Researcher: What surface does this nanobody cover? Its target is an RRM domain-containing protein.

The target sequence: MRSSAEVRLLVRNIAKGVSSTEIAELFAPFGCDPERIALPRDRRTRRRKGIAYVIVANGRLAAAAIEALQHAVLAEKTVTVEIADERPPKPPRGRRFSAPR

The starting nanobody: QVQLVESGGGLVQAGGSLRLSCAASGINFIIKMMGWYRQAPGKERELVAGIVVEYDRTYYADSVKGRFTISRDNAKNTVYLQMNSLKPEDTAVYYCAAVIYAGDIGLYWGQGTQVTVSS

A model of the two together, with the target as the first chain:
């Protein structure tokens, strides 16, 4: 299998107290990069936006995560999972994550 | 090839209990997650209870917390769902599912088992 394109997932309805570790644990079966989980904040208020971004190695992993975790409950809130159309940070960083074998 | 086989569904009166079982069988596979999903007529499928194997971490829908317990027998690649204090709202087809690595990762589903809770 040759998939070189990482996929960014958008997770919505994230409870305020959820840590990146908790998100990493939930998404671990799908090979998420725990170092690249984002929990963005509003830059004026510094409060979390209630979303998270998760990176997985390819589209098969992304599709599996979306199907398996749709409407999962994390910290008493029901999350949704979808493919993100854009990630808020924009630094050109190159590839940091390979597809699973 | 990996197969998931569910058992334990049926008809029960409200307040009753059922225990669902799901066994994964096949050759050369590693389970990453196992879980139970349910789908009532006209509703979306929802994750009822799941176990992420690496961390032995469990997840439950709010509607079943305190009433349902997911557990796993690592030696047998089997997951169980103990369903207590059943309500008519729990009526659905229950599906076992697993995220499995068998050369490549995939999401596998059982055939489904009907649970009907009469009032």
């Amino acid at each position: 299998m040759r998939s070189s394109a990482e996929v960014r997932l958008l997770v919505r309805n994230i409870a305020k107290g959820v840590s990146s570790t908790e998100i990493a644990e939930l998404f671990a079966p799908f090979g998420c990069d725990p170092e690249r989980i984002a929990l963005p904040r509003d830059r004026r208020t510094r409060r979390r936006k209630g979303i998270a971004y998760v990176i997985v190695a390819n589209g098969r992993l992304a599709a599996a995560a979306i199907e398996a975790l749709q409407h999962a409950v994390l910290a008493e809130k029901t999350v949704t999972v979808e493919i993100a159309d854009e990630r808020p940070p924009k630094p050109p960083r190159g590839r940091r994550f390979s597809a699973p074998r | 090839q990996v197969q998931l086989v569910e058992s334990g569904g049926g008809l029960v009166q409200a307040g009753g209990s059922l225990r669902l079982s799901c066994a994964a069988s096949g050759i050369n596979f590693i389970i990453k997650m196992m879980g139970w999903y349910r789908q009532a007529p006209g509703k979306e499928r929802e994750l009822v209870a799941g176990i992420v194997v690496e961390y032995d971490r469990t997840y439950y829908a709010d509607s079943v917390k305190g009433r349902f317990t997911i557990s796993r027998d690592n030696a047998k690649n089997t997951v169980y769902l103990q369903m207590n204090s059943l309500k008519p709202e729990d009526t659905a087809v229950y599906y076992c599912a697993a995220v499995i690595y068998a050369g490549d990762i995939g999401l596998y589903w059982g055939q489904g088992t009907q649970v009907t809770v009469s009032s």

Modeller: It covers a largely helical face, with a hydrophobic centre and charged residues around the rim. The structures, and every verdict on whether a change strengthens, weakens or maintains binding, are computed rather than measured. Numbering is sequential along each chain.

Researcher: What does Tyr101→Gln do in the nanobody's CDR3?

Modeller: The tyrosine has no stable contact with the target. Replacing it is expected to reduce affinity. Glutamine makes none either, and although binder Val99 gains contact with target Pro29, and binder Leu107 with target Ala64, neither explains the loss.

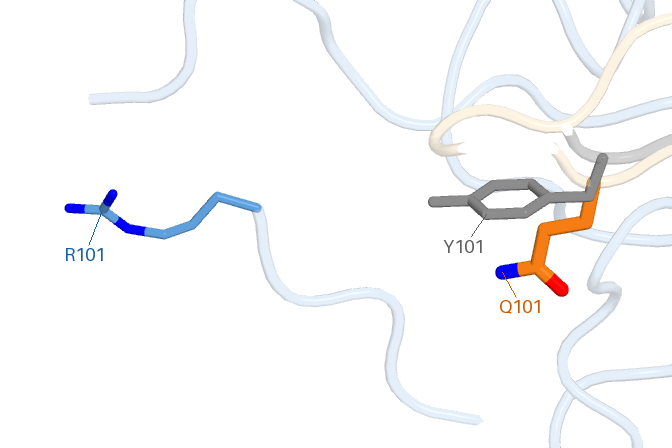
Tyr101→Gln near target Arg101, with the old side chain gray, the new one orange and the target blue. Dashes in these pictures mark polar contacts in a single prediction; some don't hold up in repeat predictions, and the text doesn't count them.

Researcher: And Tyr101→Gln together with Val52→Ile?

Modeller: Val52, in CDR2, rests against target Pro29. The pair is expected to reduce affinity sharply. No reliable binding pose emerges, so there are no contacts to explain why.

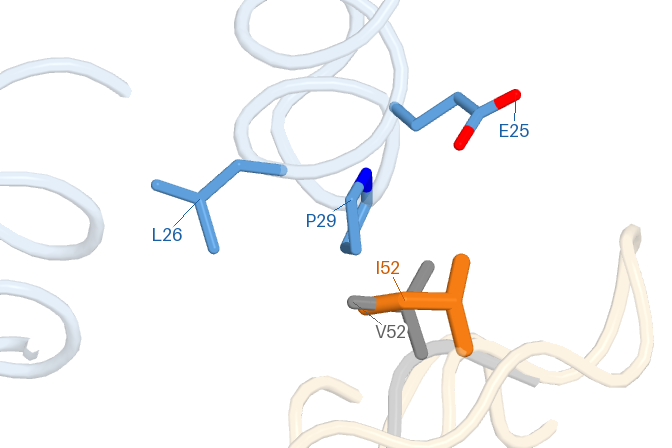
Val52→Ile beside target Glu25, Leu26 and Pro29.

Researcher: What about Arg57→Tyr in CDR2?

Modeller: Arg57 forms a salt bridge with target Glu25. A large reduction in affinity is expected, and the mutant cannot be placed with confidence. This acidic edge probably needs a positive partner, which tyrosine cannot supply.

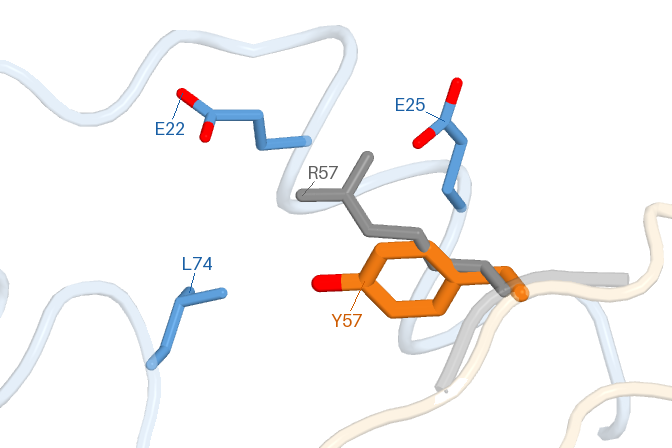
Arg57→Tyr overlaid on the earlier pose, with target Glu22, Glu25 and Leu74.

Researcher: Gly103→Asp with Leu107→Gln, both in CDR3?

Modeller: Gly103 has no lasting contact, while Leu107 lies against target Glu67 and Ala68. Expected affinity falls steeply, and the pose is uncertain. A polar amide may cover that helix less well than leucine, though losing glycine's flexibility could also matter.

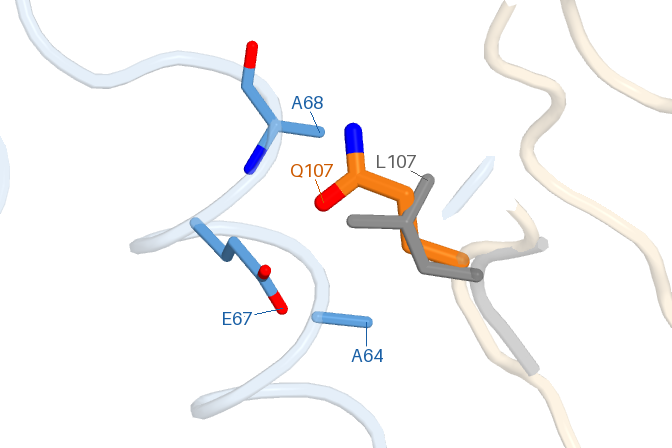
Leu107→Gln overlaid on the earlier pose, with target Ala64, Glu67 and Ala68.

Researcher: How about Lys32→Phe in CDR1 with Val52→Phe?

Modeller: Both original residues touch target Pro29. This mutant is expected to have much lower affinity, with no dependable pose. Two aromatic rings may crowd the proline, but their effects cannot be separated.

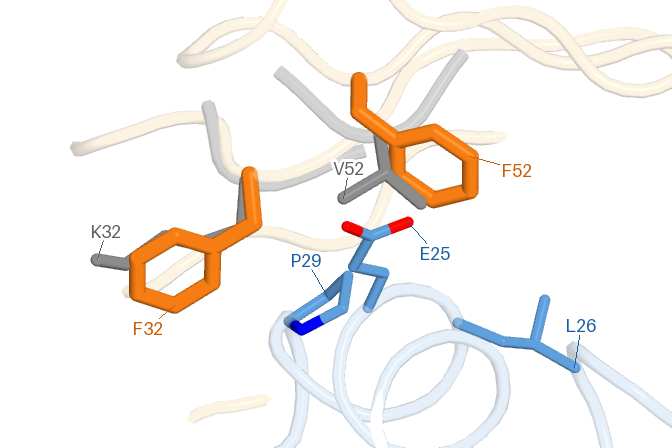
Val52→Phe and Lys32→Phe overlaid on the earlier pose, with target Glu25, Leu26 and Pro29.

Researcher: And Asp104→Gln in CDR3?

Modeller: Asp104 pairs with the positive charge of target Arg60. The change is expected to reduce affinity greatly and leaves the pose unresolved. Glutamine is neutral and longer, so the loop may miss either aspartate's charge or its compact shape.

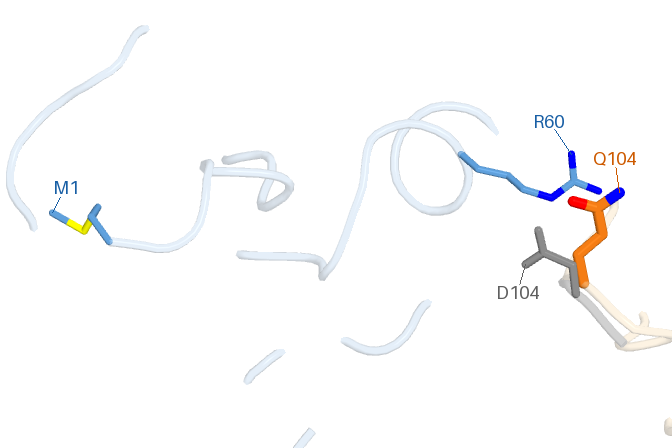
Asp104→Gln with target Met1 and Arg60.

Researcher: What if Asp104→Leu comes with Met33→Ile?

Modeller: Asp104 has that salt bridge, and Met33 in CDR1 touches target Pro29, Phe30 and Leu69. Predicted affinity drops heavily, without a convincing pose. Losing aspartate may again be responsible, though branched isoleucine could also fit poorly where flexible methionine sits.

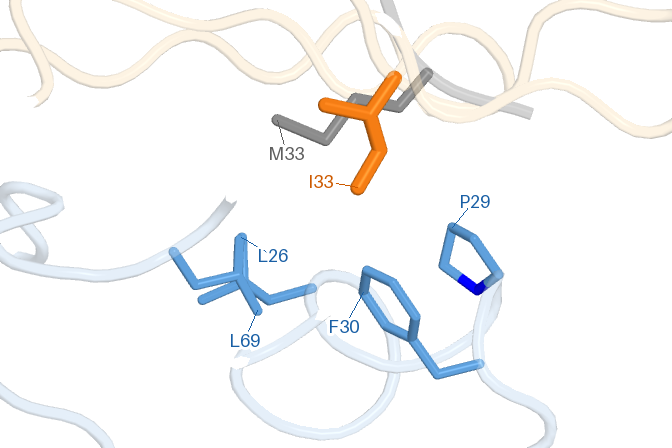
Met33→Ile among target Leu26, Pro29, Phe30 and Leu69.

Researcher: Tyr55→Ile with Tyr101→Lys?

Modeller: Tyr55 in CDR2 lies over target Glu25 and Ala28, while Tyr101 has no steady partner. Much reduced affinity is expected, and no pose is trustworthy. The flat ring at 55 may suit that surface, but either change could be at fault.

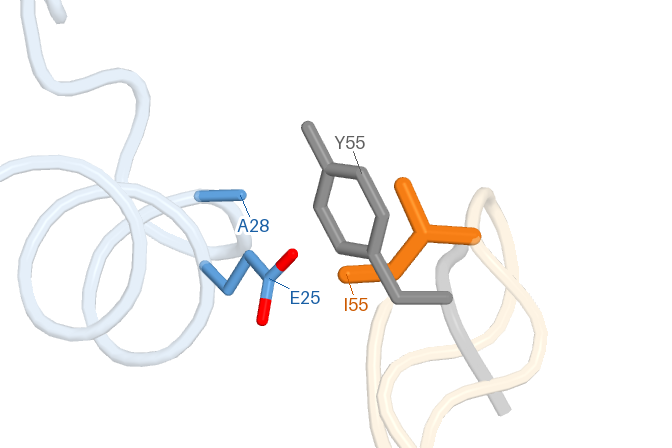
Tyr55→Ile beside target Glu25 and Ala28.

Researcher: What about Val52→Ile with Gly106→Glu?

Modeller: Val52 touches target Pro29, and Gly106 in CDR3 has no stable contact. Together the changes are expected to enhance affinity, making this mutant the current lead. Ile52 reaches target Leu26 as well as Pro29, and Glu106 forms a salt bridge with target Arg60, although binder Glu44 loses its hydrogen bond to target His71. The extra hydrophobic contact, the charge pair or both may help.

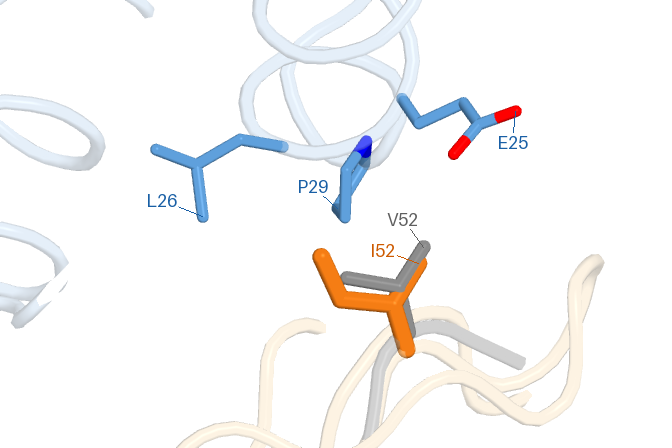
Val52→Ile with target Glu25, Leu26 and Pro29.

Researcher: On that lead, what do Glu54→Gly and Ile105→Thr do?

Modeller: Glu54 in CDR2 grazes target Ala28, and Ile105 in CDR3 sits against target Leu61. They are expected to reduce affinity substantially when replaced this way. Gly54 has no steady contact, Thr105 still meets Leu61, and the bridge from binder Glu106 to target Arg60 disappears. Polar threonine may be a poorer partner for leucine, or glycine may loosen CDR2.

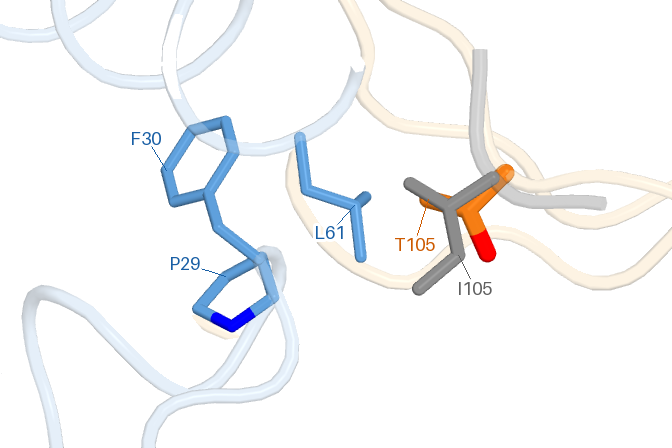
Ile105→Thr near target Pro29, Phe30 and Leu61.

Researcher: And Val53→Ile in CDR2?

Modeller: Val53 makes no lasting contact. Expected affinity is essentially unchanged, so the current lead keeps valine. Isoleucine does not engage the target either, which probably explains the tolerance.

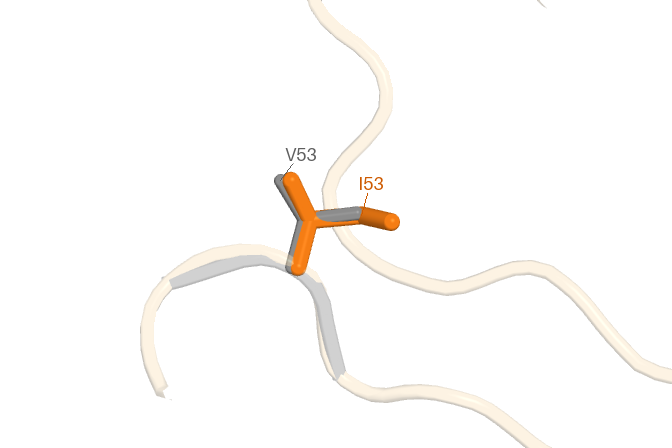
Val53→Ile, with no target residue near enough to draw.

Researcher: What about Tyr101→Gln with Gly103→Asn?

Modeller: Neither original residue holds the target steadily. The pair is expected to enhance affinity, and both join the current lead. Neither new residue makes a stable contact, and binder Glu106 loses its bridge to target Arg60, so contacts do not explain the gain. Since Gln101 alone is unfavorable in the starting design, its effect may depend on context, or Asn103 may outweigh it.

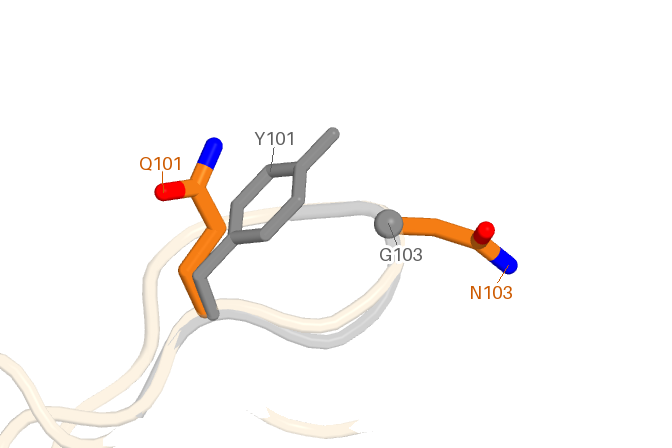
Tyr101→Gln and Gly103→Asn, with no target residue near enough to draw.

Researcher: Tyr59→Trp in CDR2?

Modeller: Tyr59 leans on target Leu26. The change is expected to reduce affinity markedly. Yet tryptophan touches target Leu26, Leu69, Ala72 and Val73, and binder Ile52 regains contact with Leu26, while binder Asp62 loses Val73. The larger ring may displace its neighbours, so more contacts need not mean a better fit.

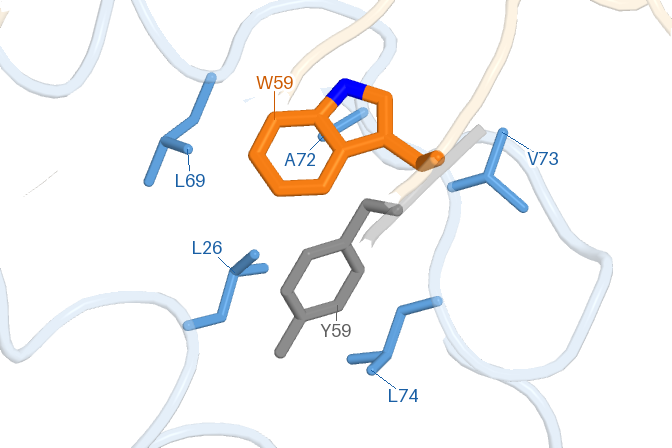
Tyr59→Trp among target Leu26, Leu69, Ala72, Val73 and Leu74.

Researcher: What does Glu54→Lys do?

Modeller: Glu54 only brushes target Ala28. A steep loss of affinity is predicted. Lysine finds no stable partner, and binder Met33 loses contact with target Leu69. Both mutants lacking Glu54 fare badly, suggesting an indirect role, perhaps in holding the loop's shape.

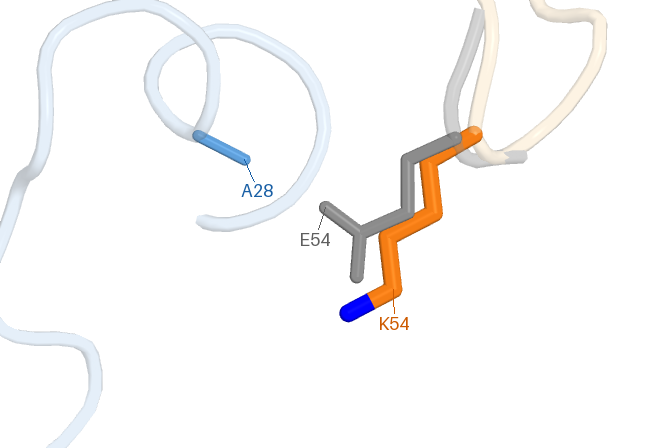
Glu54→Lys near target Ala28.

Researcher: And Met33→His?

Modeller: In the current lead, Met33 touches target Pro29 and Leu69. Histidine is expected to enhance affinity and is carried forward. It touches only Pro29, but binder Ile52 picks up target Leu26, and binder Tyr59 gains target Leu69 and a hydrogen bond to the backbone of target Ala68. Meanwhile, binder Asp104 loses its bridge to target Arg60, binder Leu107 its contact with target Ala68, and binder Trp109 its hydrogen bond to target Glu67. Histidine may let CDR2 settle closer, outweighing those losses.

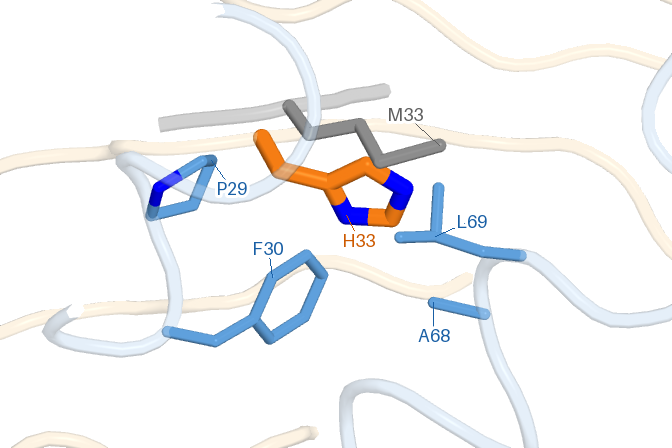
Met33→His with target Pro29, Phe30, Ala68 and Leu69.

Researcher: What about Ile52→Asn?

Modeller: Ile52 covers target Leu26 and Pro29. Affinity is expected to fall greatly, and no reliable pose remains. Asparagine is similar in size but polar, so it probably suits this hydrophobic patch poorly.

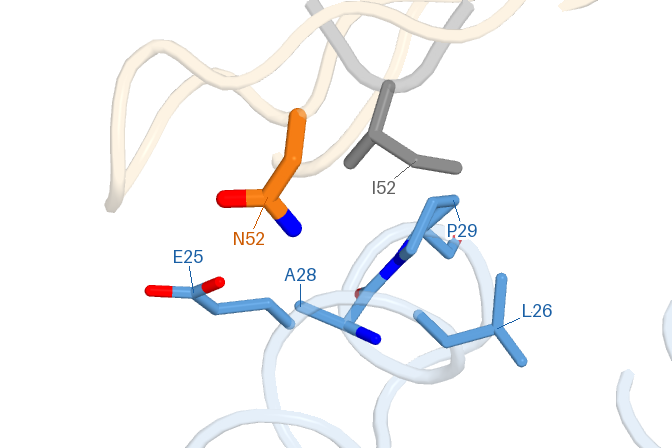
Ile52→Asn beside target Glu25, Leu26, Ala28 and Pro29.

Researcher: Tyr55→His with Tyr59→Met?

Modeller: Tyr55 contacts target Glu25. Tyr59 touches target Leu26, Leu69 and Ala72 and bonds to the backbone of target Ala68. The pair is expected to reduce affinity severely, leaving the pose uncertain. Methionine lacks tyrosine's ring and hydroxyl, a plausible cause, though the smaller ring at 55 may contribute.

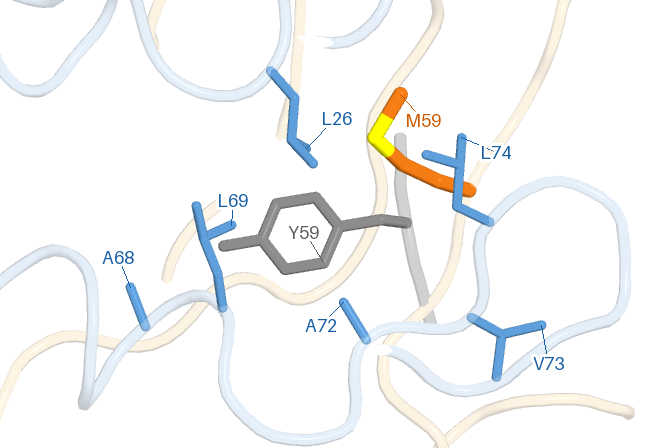
Tyr59→Met among target Leu26, Ala68, Leu69, Ala72, Val73 and Leu74.

Researcher: And Lys32→Leu with Ile52→Asn?

Modeller: Both original residues meet target Pro29, and Ile52 also reaches target Leu26. Far lower affinity is expected, with no clear pose. Asn52 is damaging by itself, so this says little about Leu32.

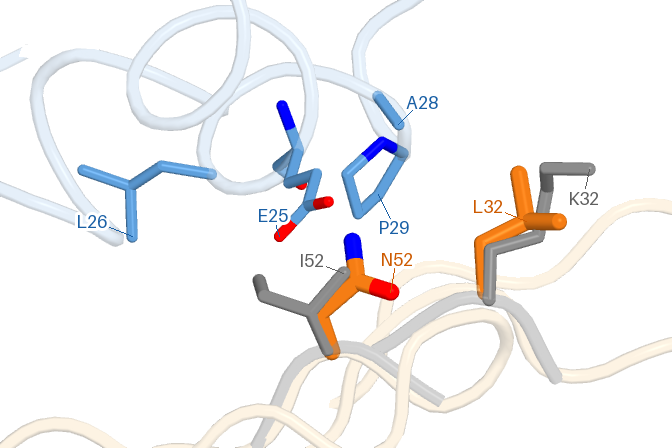
Ile52→Asn and Lys32→Leu overlaid on the earlier pose, with target Glu25, Leu26, Ala28 and Pro29.

Researcher: Which design comes out best?

Modeller: The one carrying Met33→His, Val52→Ile, Tyr101→Gln, Gly103→Asn and Gly106→Glu. Its interface is confidently modelled, and its expected affinity is far above that of the start.

Its sequence: QVQLVESGGGLVQAGGSLRLSCAASGINFIIKHMGWYRQAPGKERELVAGIIVEYDRTYYADSVKGRFTISRDNAKNTVYLQMNSLKPEDTAVYYCAAVIQANDIELYWGQGTQVTVSS

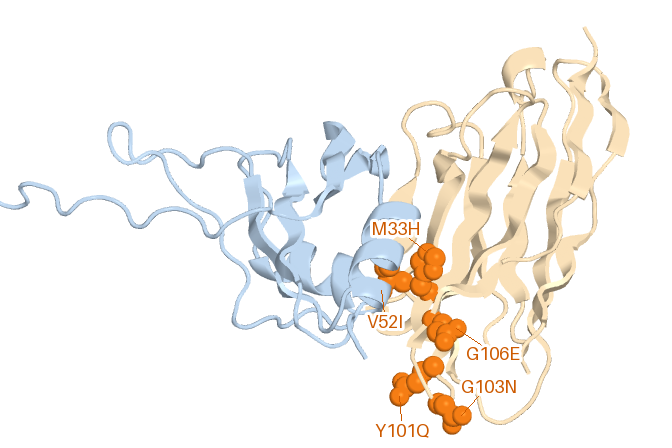
The final complex, with the target pale blue, the binder pale orange and the changed side chains as orange spheres.

Researcher: So what does this target want from a binder?

Modeller: The predictions favor a close fit over target Leu26, Pro29, Phe30 and Leu69. On the binder, that means a medium hydrophobic side chain at 52, histidine at 33 and tyrosine at 59, supported by Lys32 and Val99. Binder Tyr37 and Tyr59 hydrogen-bond to the backbone of target Ala68, and binder Tyr60 pairs its backbone with that of target Val73.

At the rim, they favor positive partners for acidic residues: binder Arg57 for target Glu22 and Glu25, and binder Arg45 for target Glu67. Binder Tyr55, Ile105 and Leu107 provide aromatic or hydrophobic cover. Binder Glu54 and Asp104 are worth keeping despite lacking steady contacts in the final design.

The predictions disfavor asparagine at 52, tryptophan at 59, paired phenylalanines at 32 and 52, and losing the charge at 57. They also favor judging changes in context, since Ile52 and Gln101 fare badly as a pair in the starting nanobody, yet both belong to the best design.